# Mutating a nanobody against a cyanobacterial ComFB family protein

The target is a late competence development ComFB family protein from Cyanobacteriota: MSFINKPVPHYLNAMEQLAIEEIEQQLEKLPKNIAQSINKHEAIAYTLNRLPPLYATTLEGYSWQQQRARETLKDLISKAASWGIKAAQRKRKACSYGSATTF

The starting nanobody, numbered sequentially like the target, is: QVQLQESGGGLVQAGGSLRLSCAASGSVSNVIFNGWYRQAPGKQRELVAAISSDGITKYANSVKGRFTISRDNAANTVYLQMNSLKPEDTAVYYCNVLLRNELGLPILYWGQGTQVTVSS

Predicted complex (target, then binder):
């Protein structure tokens, strides 16, 4: 069966979806050659490190925290995503040898 | 991307039954939870029922014993059987799915909603 066999996680950070959505929206506003050069995983990591985590242990907690964050943290998420994209741009010349330890 | 479409809503008399369906299309994999929520006018959206990838169910106290969530994995469809309906069940019902995308990030997708109206 293709649908299930993964354990239900104990915790999920509801901020992760909000961060990637904002990063993708901001990348769409950049020239394609620049947007394509940005490592999205690095931008996400930099962005999340500047945002409060929103860990939840239940579906309803997850969805509720996301709704509140969309209503109250939009500017904070936008600023963090902008910074994360800029930080990932600065690393575009990073040593290629280091990629062997990438998760 | 995942798209969710609810169906099965409508007008029903108190004591009646309805079955809601939530059909998922797109790249549906790595599901963590499917859920049904409802929102009455002027109220916040609330959880009605959820089913985990392991098949564990949870219900709001107000619907326990009356509503049943189920999932047909082959059809990528989740159902809400609603029995013994009351006027206070009147709301727009939304399905959602929480899954991990190809980046490993949890993503919550919502349907557009279906109206359920229970008349006395």
């Amino acid at each position: 069966m293709s649908f299930i066999n993964k354990p239900v996680p104990h915790y999920l950070n509801a901020m992760e979806q909000l961060a990637i959505e904002e990063i993708e929206q901001q990348l769409e506003k950049l020239p394609k050659n620049i947007a394509q050069s940005i490592n999205k995983h690095e931008a996400i990591a930099y962005t999340l490190n500047r945002l409060p985590p929103l860990y939840a242990t239940t579906l309803e907690g997850y969805s509720w925290q996301q709704q509140r964050a969309r209503e109250t943290l939009k500017d904070l998420i936008s600023k963090a995503a902008s910074w994360g994209i800029k930080a990932a741009q600065r690393k575009r010349k990073a040593c290629s040898y280091g990629s062997a330890t990438t998760f | 991307q995942v798209q969710l479409q609810e169906s099965g809503g409508g007008l029903v008399q108190a004591g009646g039954s309805l079955r809601l369906s939530c059909a998922a299309s797109g790249s549906v994999s790595n599901v963590i939870f499917n859920g049904w929520y409802r929102q009455a006018p002027g109220k916040q959206r609330e959880l009605v029922a959820a089913i985990s990838s392991d098949g564990i169910t949870k219900y709001a106290n107000s619907v326990k014993g009356r509503f049943t969530i189920s999932r047909d994995n082959a059809a990528n469809t989740v159902y809400l059987q609603m029995n013994s309906l009351k006027p206070e069940d009147t709301a727009v019902y939304y399905c959602n799915v929480l899954l991990r995308n190809e980046l490993g990030l949890p993503i919550l997708y919502w349907g557009q909603g279906t109206q359920v109206t229970v008349s006395s």

All structures and binding outcomes here are computed, and none has been measured.

## F33I

Per the model, F33I probably enhances recognition of the target by a wide margin. In CDR1, phenylalanine touches target V8 and L59, whereas isoleucine keeps only L59. Binder Y37 also loses its hydrogen bond to target S63, and binder L98 leaves target L59. These losses don't explain the gain, but the variant becomes the incumbent.

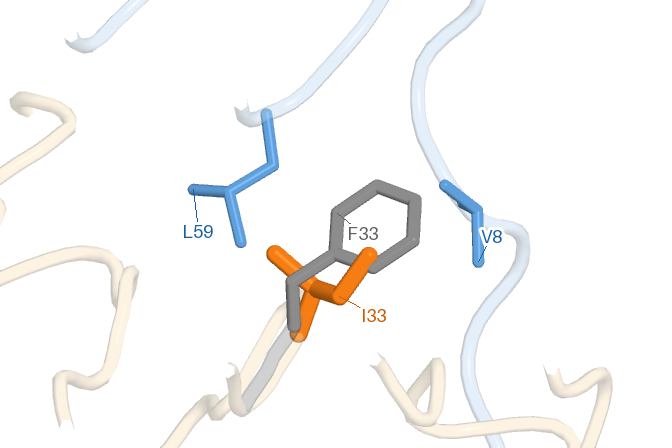
F33I, with the old side chain in gray, the new one in orange, and target V8 and L59 in blue. Here and below, any dashes link polar atoms that lie close in one sampled model; the text follows the consensus of the predictions, so the two can differ.

## P106S

The binder carrying P106S is predicted to outperform the incumbent, and replaces it. This CDR3 serine retains proline's contacts with target L12 and Y62, while adding hydrogen bonds to E16, Y62 and the N13 backbone. Proline has neither a hydroxyl nor a backbone NH, so serine plausibly suits this polar spot better. Binder R100 also gains a salt bridge to target E16.

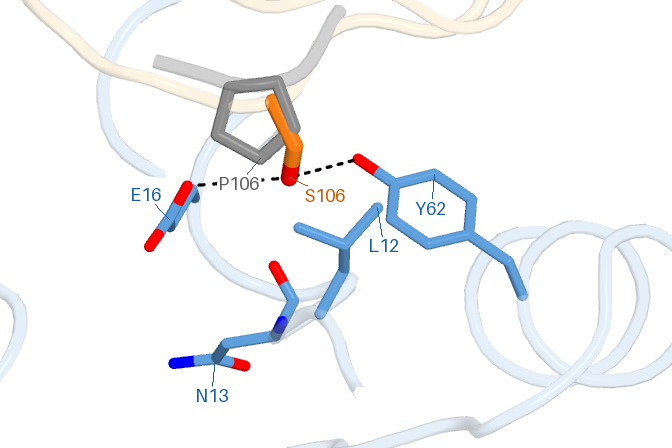
P106S with target L12, N13, E16 and Y62.

## S52N

Swapping in S52N is expected to leave an equally good binder. The CDR2 serine only grazes target V8, and asparagine makes no lasting contact. Binder R100 loses its salt bridge at no apparent cost. The incumbent stays.

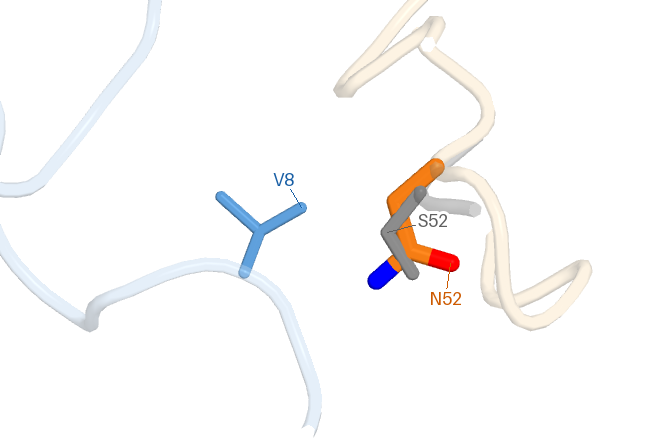
S52N beside target V8.

## R100Y

R100Y probably improves recognition, according to the model. This CDR3 position trades its salt bridge to target E16 for packing against I4, K6 and L12. Binder V28 and N30 gain backbone hydrogen bonds to target S2, and V28 meets target M1, suggesting that the ring helps settle the target's N-terminal segment along CDR1. The mutation is kept.

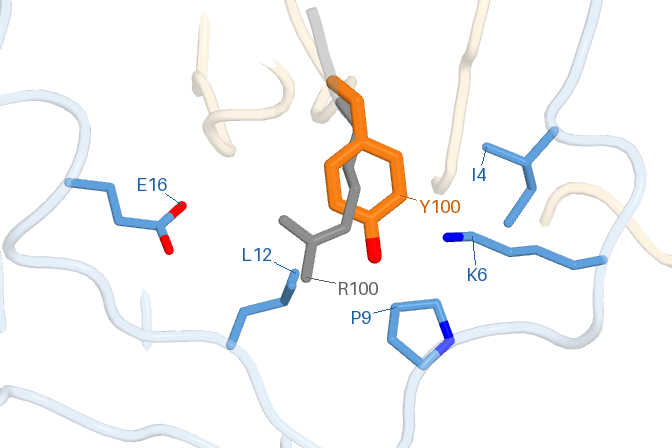
R100Y among target I4, K6, P9, L12 and E16.

## K58E

With K58E, predicted binding falls below the incumbent's. The CDR2 lysine forms a salt bridge with target E60, which glutamate cannot make and may replace with repulsion. Binder V28 and N30 also release the target's N-terminus. Lysine stays.

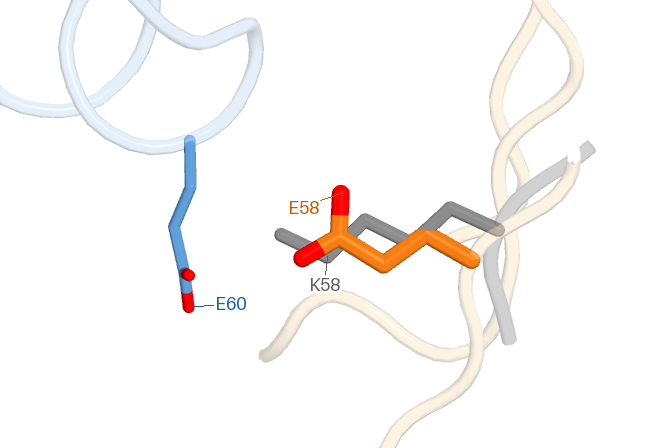
K58E beside target E60.

## V31I

Introducing V31I leaves modelled binding about the same. Either CDR1 residue rests against target M1 and F3 and pairs its backbone with S2 and I4. Both are beta-branched and hydrophobic, which likely makes them interchangeable. The incumbent keeps valine.

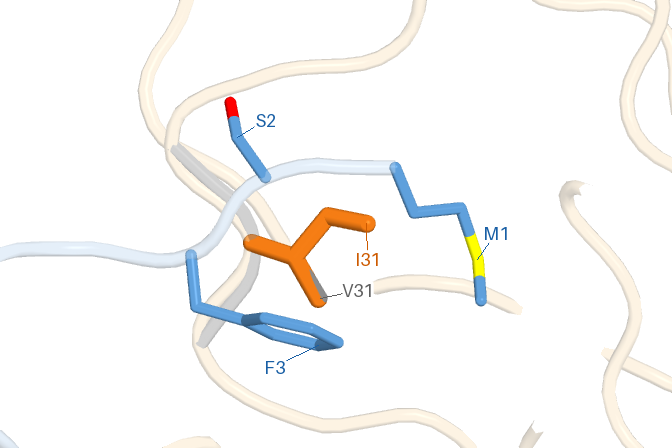
V31I with target M1, S2 and F3.

## N30F

The model suggests that N30F impairs recognition, so it is dropped. The asparagine's backbone bonds to target S2, while phenylalanine finds no stable partner. Neighbouring binder V31 loses its hold on target S2 and F3 too. Although the original contact uses the backbone, a bulky ring may disturb the CDR1 shape that permits it.

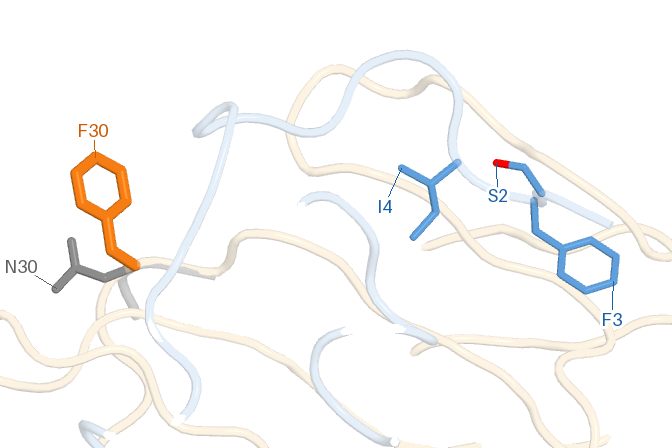
N30F near target S2, F3 and I4.

## D54F

The D54F variant badly underperforms the incumbent in predicted binding and is set aside. In CDR2, aspartate merely brushes target V8, and phenylalanine sits firmly against it. However, binder V28 and N30 lose their N-terminal contacts, so the local gain seems to cost a more valuable grip elsewhere.

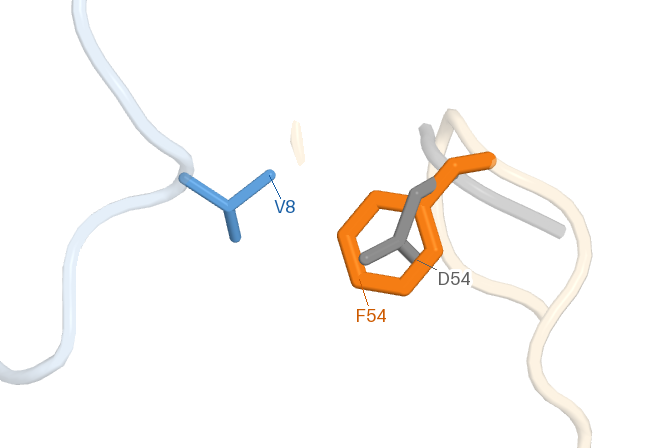
D54F beside target V8.

## V28I

Putting in V28I is expected to make little difference to binding. Isoleucine preserves this CDR1 position's contact with target M1 and its backbone bond to S2, and the extra carbon apparently adds nothing useful. Valine remains.

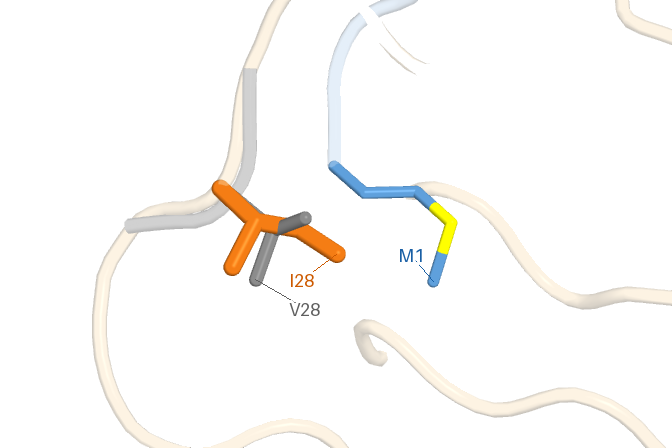
V28I beside target M1.

## S53Y

Per the model, S53Y probably weakens recognition. Tyrosine retains the CDR2 serine's contacts with target F3 and I4 and reaches V8 as well, but binder I32 comes away from target I4 and P9. The ring may push that segment off CDR1. Serine stays.

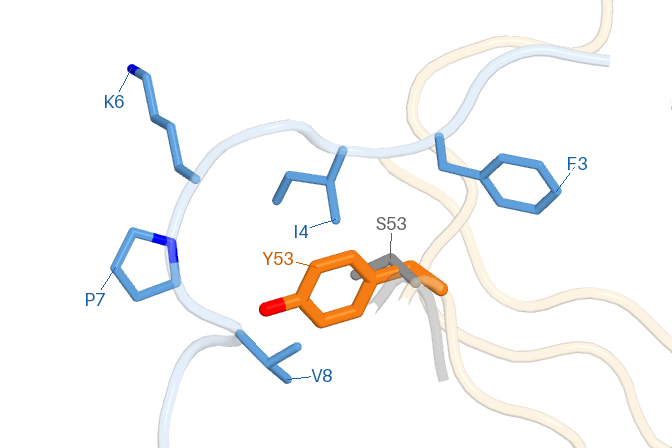
S53Y with target F3, I4, K6, P7 and V8.

## K58R

The binder with K58R matches the incumbent in predicted binding and does not replace it. Arginine maintains the salt bridge to target E60. Together with K58E, this suggests that positive charge matters more than which side chain supplies it.

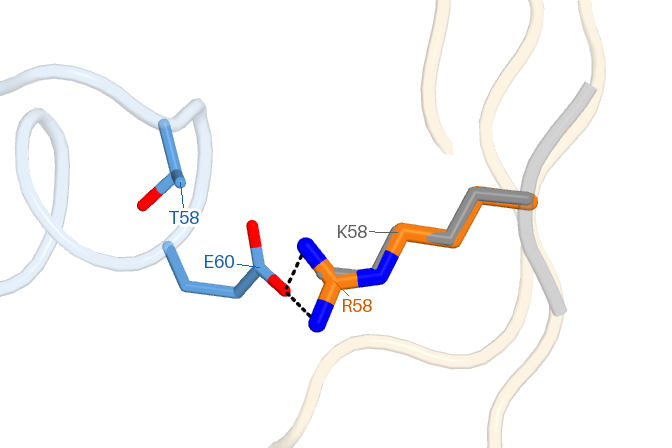
K58R near target T58 and E60.

## S106H

Swapping in S106H is predicted to give a far weaker binder. Histidine still hydrogen-bonds to target E16 and Y62 and adds contact with N13, but serine's backbone bond to E16 is gone. Binder L98 also separates from target L12 and L59. Crowding by the larger side chain is a plausible cause, and serine is retained.

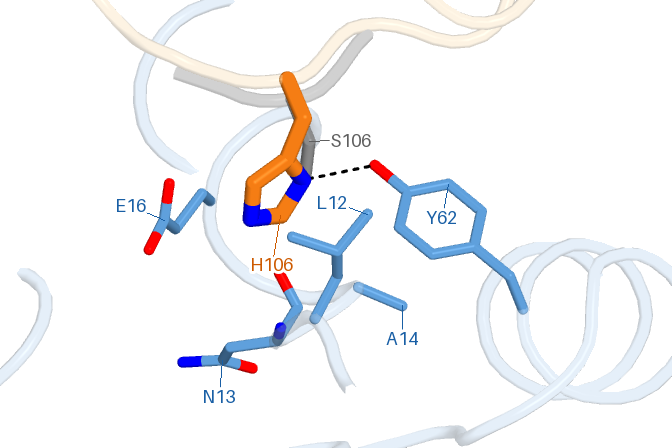
S106H among target L12, N13, A14, E16 and Y62.

## L98M

L98M probably leaves recognition intact, by the model's estimate. The CDR3 leucine lies against target L12, L59 and Y62. Methionine gives up L59 but seems hydrophobic enough to serve the same patch. The incumbent is unchanged.

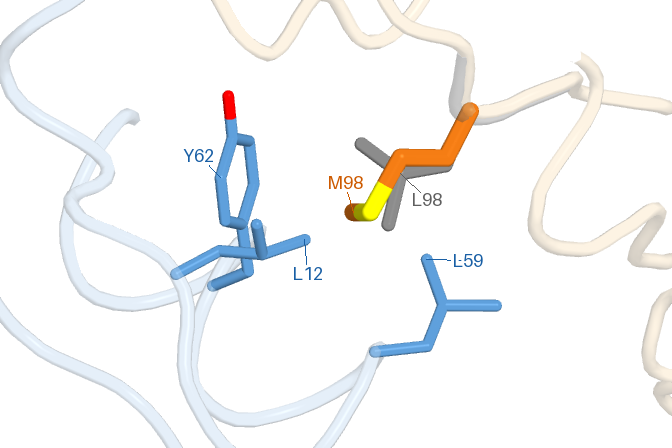
L98M with target L12, L59 and Y62.

## I33L

The I33L variant ties with the incumbent in modelled binding. Both isomers contact target L59, so the exact branching appears unimportant here. Isoleucine is carried forward.

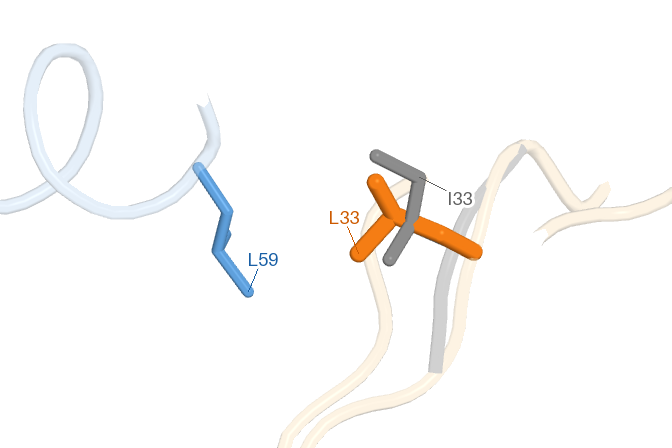
I33L beside target L59.

## V31H

Introducing V31H is expected to weaken binding. Histidine loses valine's packing against target M1 and F3 and its backbone bonds to S2 and I4, and binder V28 and N30 let go of S2 as well. A polar ring presumably fits poorly beside these greasy side chains. Valine stays.

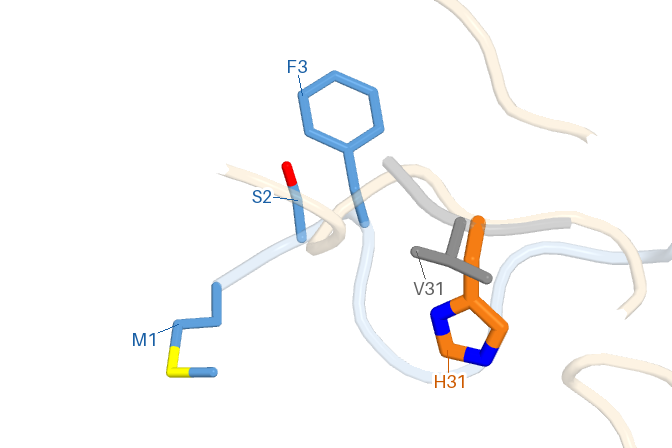
V31H with target M1, S2 and F3.

## L98N

Per the model, L98N probably impairs recognition severely, and it is discarded. The variant cannot be placed reliably on the target, so its contacts are unknown. A reasonable inference is that a polar amide cannot cover target L12, L59 and Y62 as leucine does, especially since nonpolar methionine is tolerated.

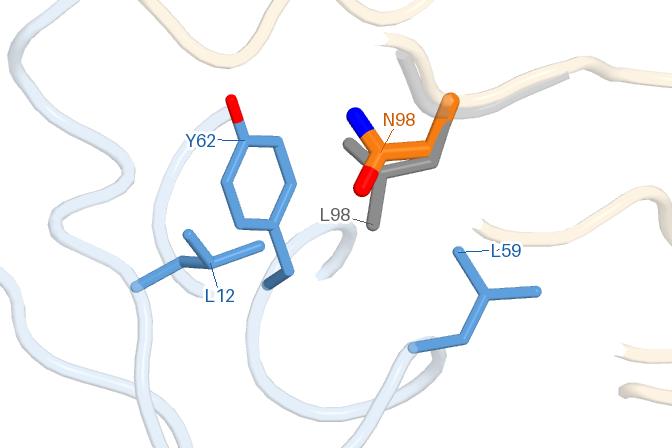
L98N laid onto the earlier design's pose, with target L12, L59 and Y62.

## S106Q

Carrying S106Q, the binder falls far short of the incumbent in predicted binding. Glutamine keeps the backbone bonds to target E16 and Y62 and adds a bond to the N13 backbone, but loses serine's side-chain bonds and its packing against Y62. Binder Y100 also leaves target L12. As with histidine, size may be the problem, and serine stays.

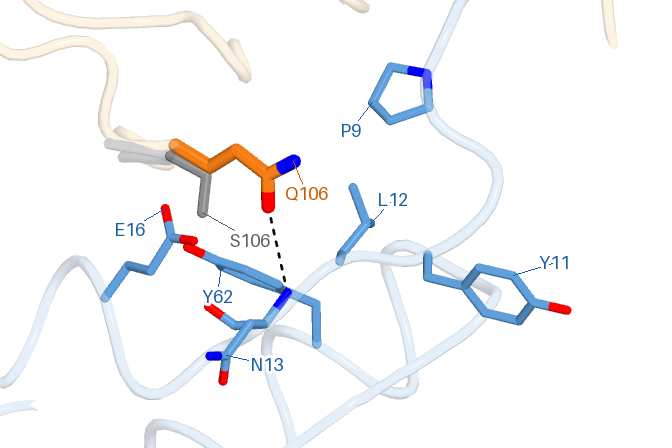
S106Q among target P9, Y11, L12, N13, E16 and Y62.

## I33F

Reverting with I33F is predicted to leave an equally good binder, so isoleucine remains. Phenylalanine contacts target V8 in place of L59, and binder Y37 regains its bond to target S63. The large benefit of F33I therefore seems to depend on background, perhaps mattering less once binder S106 and Y100 are present.

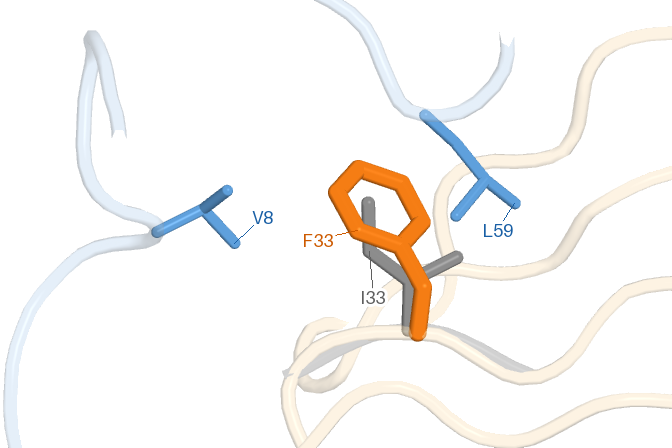
I33F with target V8 and L59.

## I32T

The model indicates that I32T probably damages recognition heavily. The CDR1 isoleucine spans target I4 and P9, while the smaller, more polar threonine holds only P9. Binder V28 shifts from target M1 to F3, and both it and binder N30 lose their bonds to target S2, suggesting that the segment slips. The mutation is not kept.

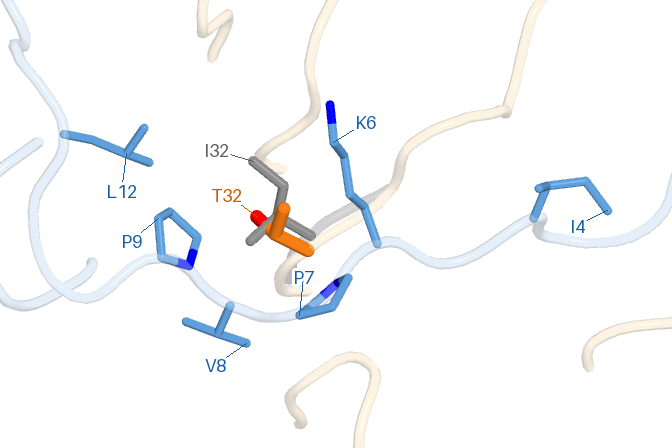
I32T with target I4, K6, P7, V8, P9 and L12.

## F33I+P106S+R100Y

The best design overall carries F33I+P106S+R100Y. It is predicted to bind far better than the starting nanobody, with a confidently modelled interface.

Its sequence is: QVQLQESGGGLVQAGGSLRLSCAASGSVSNVIINGWYRQAPGKQRELVAAISSDGITKYANSVKGRFTISRDNAANTVYLQMNSLKPEDTAVYYCNVLLYNELGLSILYWGQGTQVTVSS

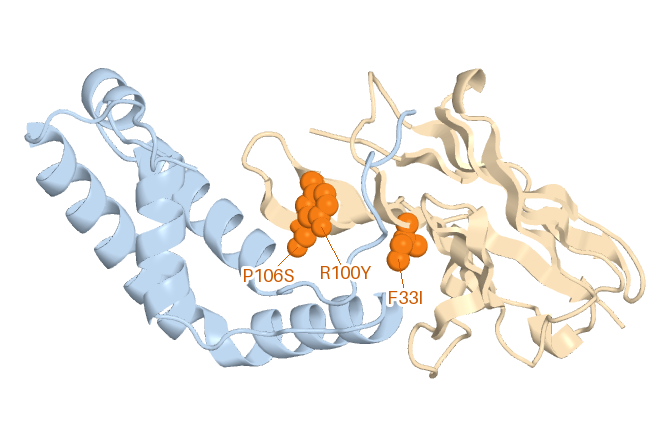
The final complex, with the target in pale blue, the binder in pale orange and the side chains of F33I+P106S+R100Y as orange spheres.

## What this target wants from a binder

In CDR3, the predictions favor a small hydrogen-bonding serine at 106 facing target E16 and Y62, leucine or methionine at 98, and tyrosine over arginine at 100. Binder L103, L105, I107 and L108 contact the target's helices, though no variant tests them.

Along the target's N-terminal segment, they favor backbone pairing supported by aliphatic CDR1 side chains: valine or isoleucine at 28 and 31, and isoleucine at 32. Binder position 58 does best with a positive charge opposite target E60. Position 33 accepts isoleucine, leucine or phenylalanine in the final background.

The predictions argue against polar replacements at binder 31, 32 and 98, larger residues at 106, an acid at 58, and aromatic rings at 30, 53 and 54. Several of these add a local contact while loosening CDR1 or CDR3 elsewhere, so judge each mutation by what happens across the whole interface.